# Designing a minibinder for an HTH hxlR-type protein

The target is a bacterial HTH hxlR-type domain-containing protein.

Target sequence: MRWEELDQQPCSLARTLAVIGDRWTLLVLRECFLGVRRFEMFEQRLGITRHILTDRLKKLVHHDVLYKSPYQEKPVREEYRLTEKGLDLHPVILSLVRWGDTYMADERGAPVVHIHKSCGEVMHPVTVCSECGEPIGARDVRVQTGDAWANQAGQDPLPNANPAD

Starting minibinder sequence: NREFEAEVYDRLLDQMLAVDRGMPPEEALARLRAATRELGEDFGVSPEETAEIEQETVAHLREHIASLQ

A model of the two together, with the target as the first chain:
């Protein structure tokens, strides 16, 4: 398949990376999940330039990951809040943090601890099957073409149905 | 004045979105200049400090406009 014909091949990861596929966007999102909402606080906590921060916040608002909400009227001041679409990125951010904590943590331990509200315990994310609820790892999932792939004429087959094997 | 500057950058973002949605560039630039001056007065910021931030944010908006062509 010719990649110059990308409008003919769906790639959900590529579409996602167009929105969040850079370090500053992911770090801004992490700060949002820590409760940061104001421009000056993003700047202060990340050490990001105003130029970069403005571009990243604009992108996140443009894609409806964040929205601007007034919190003061005299003068009007707005803060950046997560949409429902934006909240759905929490499991992705949490999984990235888990991977980092597992393989890249120093002797000081994890900088942030996540508590499950209902059970009160320190937790980490676990991926489960939507159909049976069992935990899944890379070796528990096989792949095949879906309707979007199968409906396209002349496309190449998937290279391996069991890639983690 | 960090609070004043944060508000100006927030208005810059508003104009970048407006240009993305079809606002004429000269109108967006005029709105950014006006908002910056109004905020400078509201926050009691000197004309010199206001002009410095205006120049910085206008340059950013011009850069964004150029990137869309």
């Amino acid at each position: 398949m010719r990649w110059e014909e990308l409008d003919q091949q769906p790639c959900s990861l590529a579409r996602t990376l167009a929105v969040i596929g850079d370090r500053w966007t992911l770090l801004v999102l992490r700060e949002c999940f820590l409760g940061v909402r104001r421009f000056e606080m993003f700047e202060q906590r990340l050490g990001i330039t105003r130029h970069i921060l403005t571009d990243r916040l604009k992108k996140l608002v443009h894609h409806d990951v964040l929205y601007k909400s007034p919190y003061q009227e005299k003068p009007v001041r707005e803060e950046y809040r997560l949409t429902e679409k934006g909240l759905d990125l929490h499991p992705v951010i949490l999984s990235l943090v888990r991977w980092g904590d597992t393989y890249m943590a120093d002797e000081r331990g994890a900088p942030v601890v996540h508590i499950h509200k209902s059970c009160g315990e320190v937790m980490h994310p676990v991926t489960v099957c939507s159909e049976c609820g069992e935990p899944i790892g890379a070796r528990d999932v096989r792949v095949q073409t879906g309707d979007a792939w199968a409906n396209q004429a002349g496309q190449d087959p998937l290279p391996n149905a069991n890639p983690a094997d | 004045n960090r609070e004043f500057e944060a508000e100006v950058y927030d208005r810059l973002l508003d104009q970048m979105l407006a240009v993305d949605r079809g606002m004429p560039p000269e109108e967006a630039l005029a709105r950014l200049r006006a908002a910056t001056r109004e905020l400078g007065e509201d926050f009691g910021v000197s004309p010199e400090e206001t002009a410095e931030i205006e120049q910085e944010t206008v340059a950013h908006l011009r850069e964004h406009i150029a990137s869309l062509q």

All structures and binding outcomes described here come from computation, not from measurement.

1. What does Ala6Gly do in the binder's first helix? It is predicted to strengthen binding. Ala6 rests against the target's Phe39 and Glu40, which glycine only grazes. Elsewhere, the binder gains contacts with the target's Tyr71, Arg50 and Lys58 and loses one with Pro75, so removing the methyl group may let it settle differently. This design becomes the parent, the running best on which the next mutation is made.

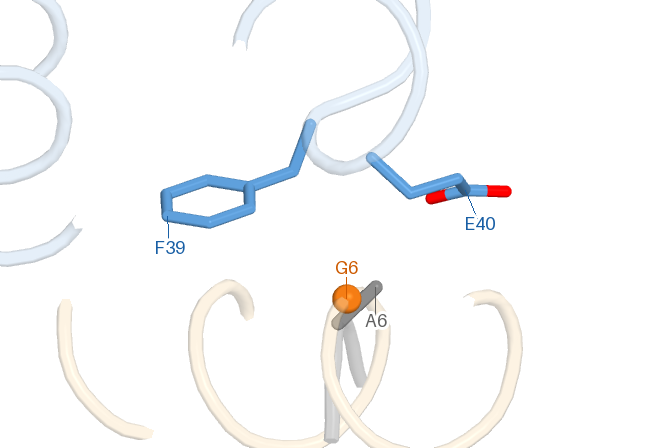
Ala6Gly beside the target's Phe39 and Glu40, with the old side chain in gray, the new in orange and target residues in blue. Only one of the repeated predictions is pictured each time, with dashes for its possible hydrogen bonds; the text counts only contacts that most of the models share.

2. How does Leu13Gln, further along that helix, fare? Predicted affinity decreases sharply. Like leucine, glutamine lies against the target's Leu57, Lys58 and Tyr80, and it adds a hydrogen bond to Tyr80. That bond probably cannot repay the cost of burying a polar amide in a largely hydrophobic patch. Leu13 stays.

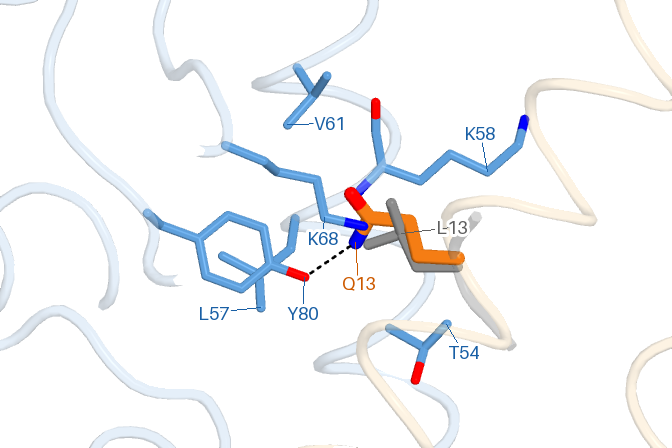
Leu13Gln among the target's Leu57, Lys58 and Tyr80.

3. Does Glu63Asp, in the third helix, make a difference? Predicted binding is essentially unchanged. Glu63 hydrogen-bonds to the target's His51, whereas the shorter aspartate finds no lasting partner. The bond appears to be worth little, and the parent is kept.

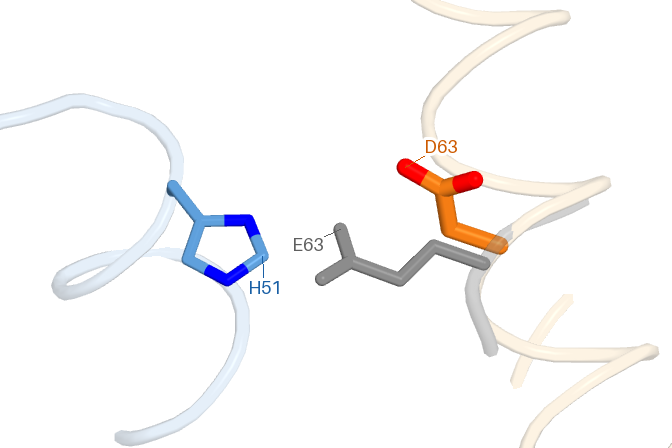
Glu63Asp near the target's His51.

4. What comes of Glu5Arg + Asp10Glu in the first helix? The pair is predicted to destabilize the complex severely. Glu5 forms a salt bridge with the target's Arg50, and arginine replaces it with neighboring positive charges. Glu10 keeps aspartate's bonds to the target's Lys68 and Tyr80. The charge reversal is the likelier cause, although neither mutation is tested alone. Both are dropped.

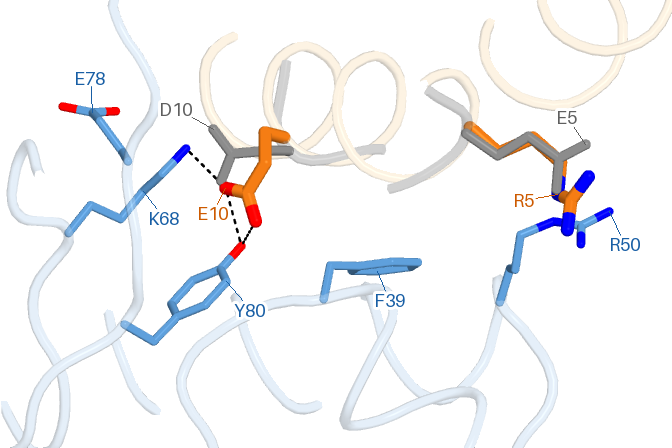
Glu5Arg + Asp10Glu with the target's Arg50, Lys68 and Tyr80.

5. What happens with Gly6Arg? This design badly underperforms in silico and is discarded. Arginine forms a salt bridge with the target's Glu40, which glycine hardly reaches, but also approaches the positive Arg77. The binder's Glu7 loses its hydrogen bond to the target's Tyr71, and the binder's Tyr9 loses contact with the target's Phe39. Since glycine also beats alanine, this spot seems to have little room for a side chain.

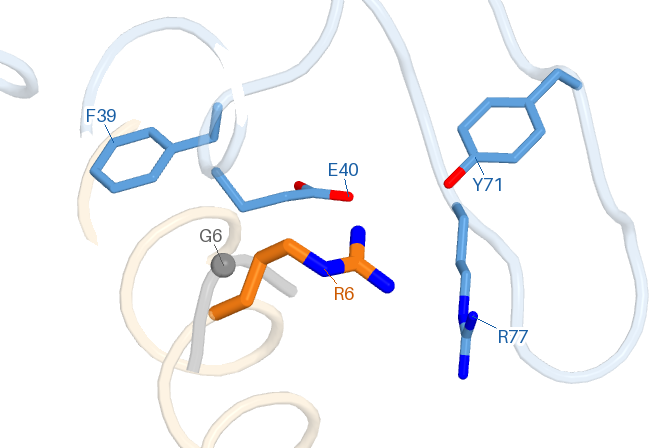
Gly6Arg amid the target's Phe39, Glu40, Tyr71 and Arg77.

6. How does the first helix respond to Glu3Tyr + Asp14Trp? The combination is predicted to be highly damaging. In the parent, Glu3 pairs with the target's Arg77 and Asp14 with its Lys68. Aromatic rings cannot form those salt bridges and need more space. However, the design cannot be placed reliably on the target, so its contacts are unknown and neither mutation can be singled out. The parent stands.

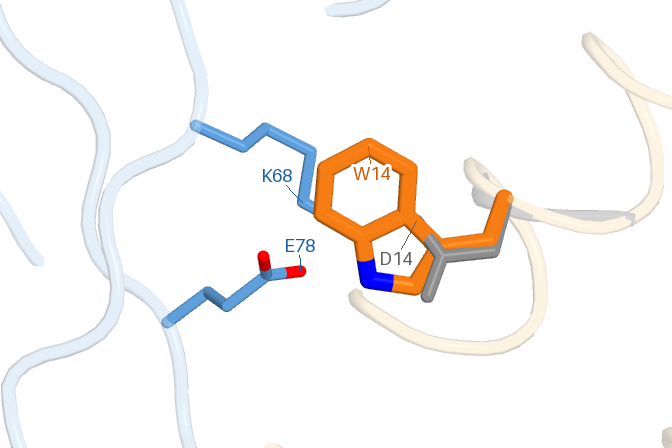
Asp14Trp, laid onto the parent's pose, near the target's Lys68 and Glu78.

7. What about Arg31Glu + His60Tyr, in the second and third helices? Together they are predicted to stabilize the complex. Position 31 makes no steady contact with the target before or after. His60 lies against the target's His51 and Thr54 and hydrogen-bonds to Asp55. Tyrosine keeps the first two neighbors but bonds to His51 instead, including its backbone. The gain could come from that fit or from the changed surface charge at position 31. Both mutations enter the new parent.

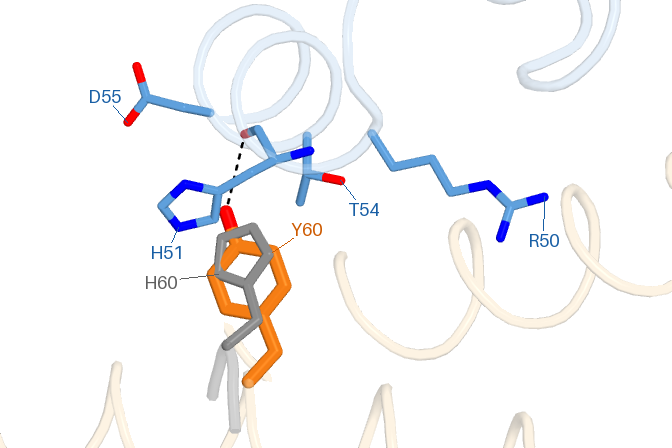
His60Tyr beside the target's His51, Thr54 and Asp55.

8. Does Leu13Ile change the picture? Predicted affinity increases, and the mutation is carried forward. Isoleucine retains leucine's contacts with the target's Leu57 and Lys58, gives up Tyr80, and reaches Phe39 and Thr54. It is hydrophobic like leucine, but branches closer to the backbone, a shape that seems to suit this patch better.

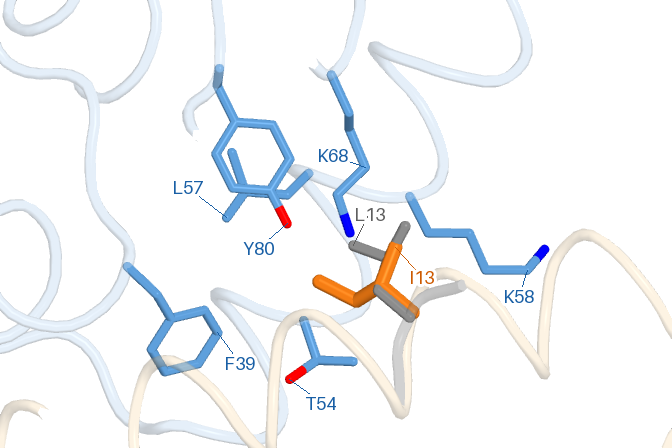
Leu13Ile among the target's Phe39, Thr54, Leu57, Lys58 and Tyr80.

9. Where does Glu3Asn + Glu7Arg lead? The pair is predicted to be tolerated, with no clear gain. Asn3 gives up glutamate's salt bridges to the target's Arg38 and Arg77 and only brushes Glu40. Arg7 trades a hydrogen bond to the target's Tyr71 for a salt bridge with Glu40, while still touching Arg77. These changes may offset each other, or each may matter little. Neither is adopted.

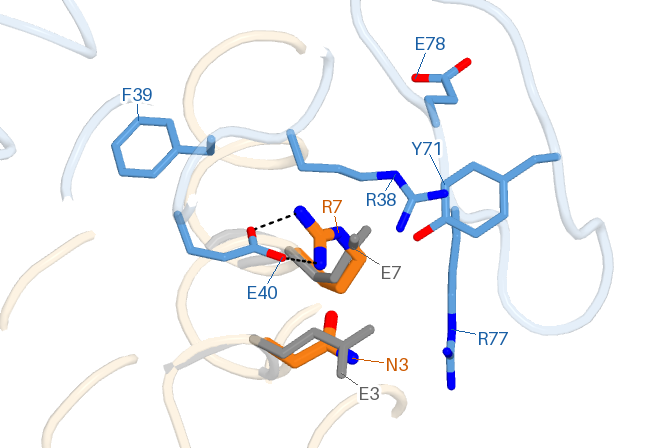
Glu3Asn + Glu7Arg near the target's Arg38, Glu40, Tyr71 and Arg77.

10. What is the effect of Glu38Leu + Ile53Val, in the second and third helices? The design performs about as well as the parent in silico. Leu38 settles against the target's Pro75, which glutamate only skims, while Val53 loses isoleucine's faint contact with the target's Arg50. Both positions appear peripheral, and the parent is retained.

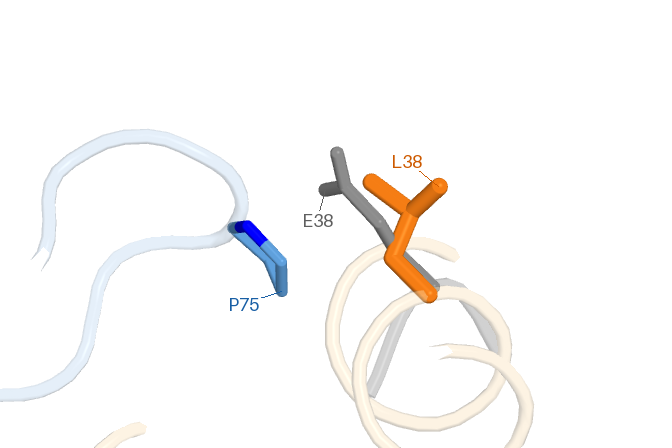
Glu38Leu next to the target's Pro75.

11. How does Arg2Glu play out at the start of the first helix? Predicted affinity holds level. Arg2 forms a salt bridge with the target's Glu43 but also sits near the positive Arg50. Glutamate has neither interaction and just grazes the target's Glu40 and Gln44. Losing an attraction and a repulsion together may even out. Arg2 remains.

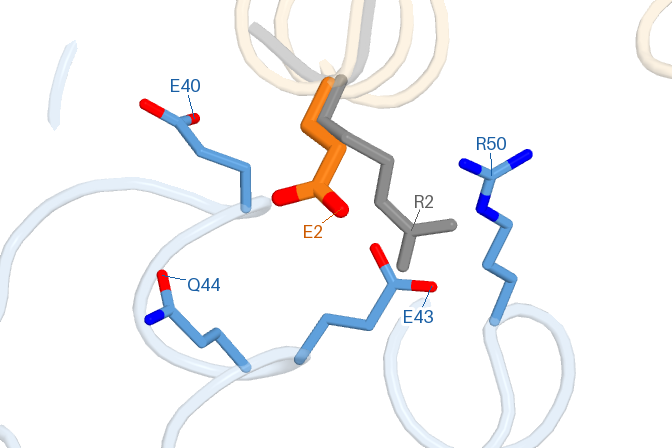
Arg2Glu with the target's Glu40, Glu43, Gln44 and Arg50.

12. What follows from Glu7Leu? It is predicted to be tolerated, without advantage. Leucine still leans on the target's Arg77 but cannot hydrogen-bond to Tyr71. The binder's Arg11 also loses its bonds to the target's Val76 and Glu78, along with an unfavorable approach to Lys68. This polar network seems to contribute little overall. The parent is unchanged.

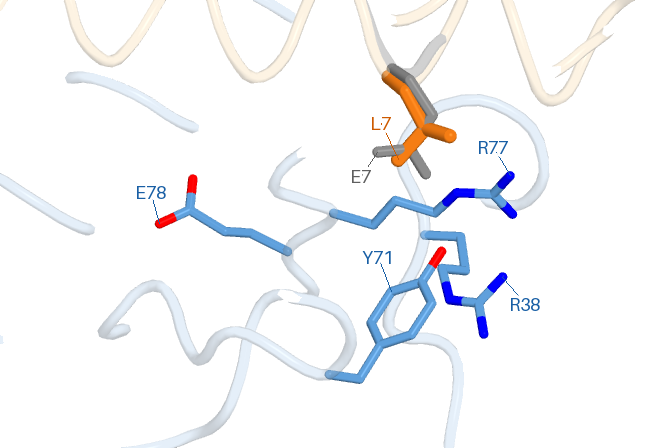
Glu7Leu near the target's Tyr71, Arg77 and Glu78.

13. Does Tyr60Asn shift the balance? Predicted binding stays much the same. Tyrosine lies against the target's His51 and Thr54 and bonds to the His51 backbone, while the smaller asparagine holds no steady contact. The ring thus appears dispensable, which cautions against crediting it alone for the gain in design 7. Tyr60 is kept.

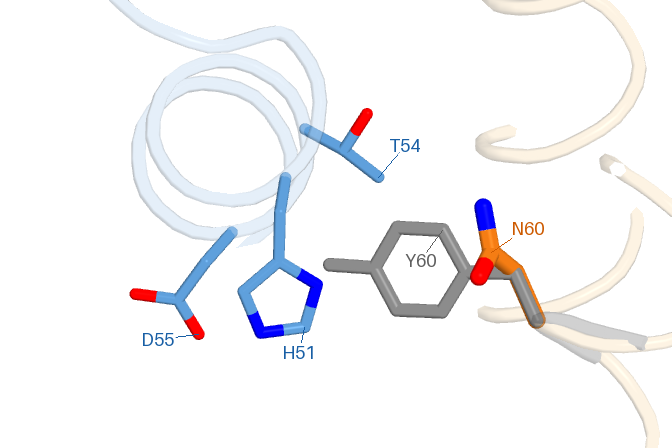
Tyr60Asn beside the target's His51 and Thr54.

14. What does Glu56Pro do within the third helix? It is predicted neither to strengthen nor to weaken binding appreciably. Glutamate's salt bridge to the target's Arg50 disappears, and proline makes no lasting contact. Proline also tends to disrupt helices, and the contacts do not explain why it is tolerated here. The parent keeps Glu56.

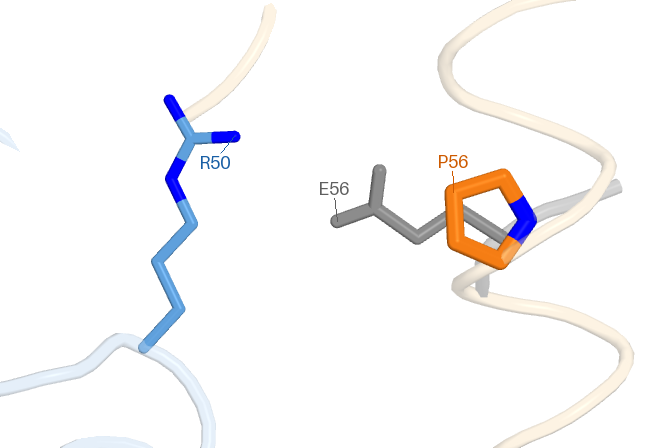
Glu56Pro near the target's Arg50.

15. What is the result of Glu3Lys? The design roughly matches the parent in silico and does not replace it. Glutamate's salt bridges with the target's Arg38 and Arg77 give way to like-charge pairings, but lysine still touches the target's Glu40 and no longer repels it. Mixed charges and likely exposure to water may make this position forgiving.

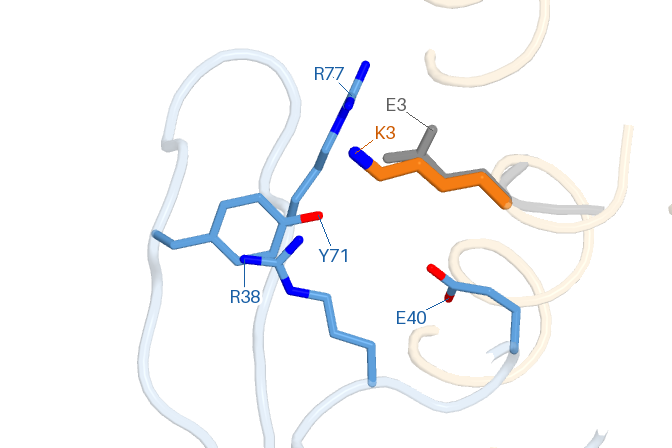
Glu3Lys among the target's Arg38, Glu40 and Arg77.

16. How does Ile13Gln + Leu39Ile, in the first and second helices, compare? It is predicted to weaken binding greatly. In the parent, Ile13 nestles among the target's Phe39, Thr54, Leu57 and Lys58, and Leu39 touches its Pro75. The new design has no dependable modelled position on the target. Glutamine is the likelier cause, given its effect alone in design 2, though Leu39Ile may contribute. Neither is kept.

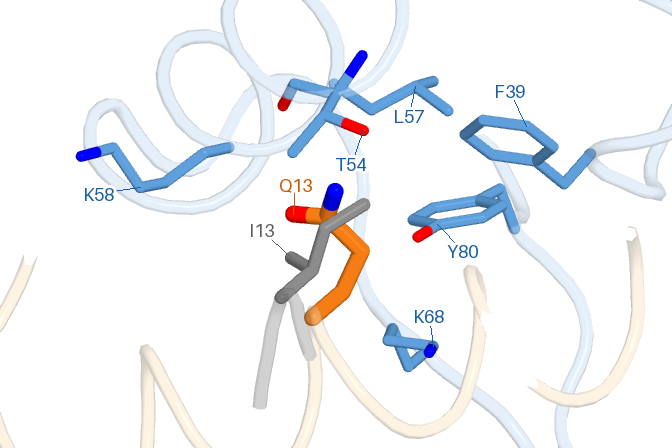
Ile13Gln with the target's Phe39, Thr54, Leu57 and Lys58.

The best overall is design 8, which carries Ala6Gly + Leu13Ile + Arg31Glu + His60Tyr. It far outperforms the starting design in silico, and its interface is predicted with confidence.

Final sequence: NREFEGEVYDRLIDQMLAVDRGMPPEEALAELRAATRELGEDFGVSPEETAEIEQETVAYLREHIASLQ

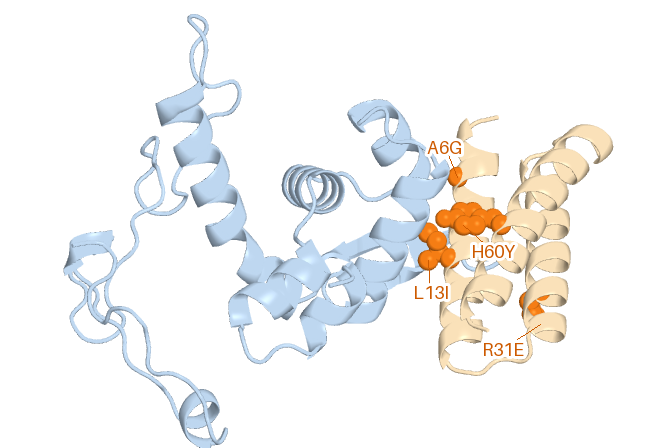
The whole final complex, with the target in pale blue, the binder in pale orange and side chains that differ from the start as orange spheres.

The predictions favor a binder whose first helix carries the interface. Position 13 wants a hydrophobic side chain, with isoleucine the best tried, against the target's Phe39, Thr54, Leu57 and Lys58. Position 6 does best as glycine. The binder's Tyr9, Met16 and Leu17 extend the contact surface, and its Asp20 pairs with the target's Lys58, though none of these is varied.

The predictions also favor keeping the binder's Glu5 opposite the target's Arg50, and its Asp10 and Asp14 near the target's Lys68, but this evidence comes only from paired mutations. Binder positions 2, 3, 7, 38, 53, 56, 60 and 63 accept at least some substitutions with little predicted effect. The clearest things to avoid are a polar amide at position 13 and a large positive side chain at position 6, even when they offer a new hydrogen bond or salt bridge.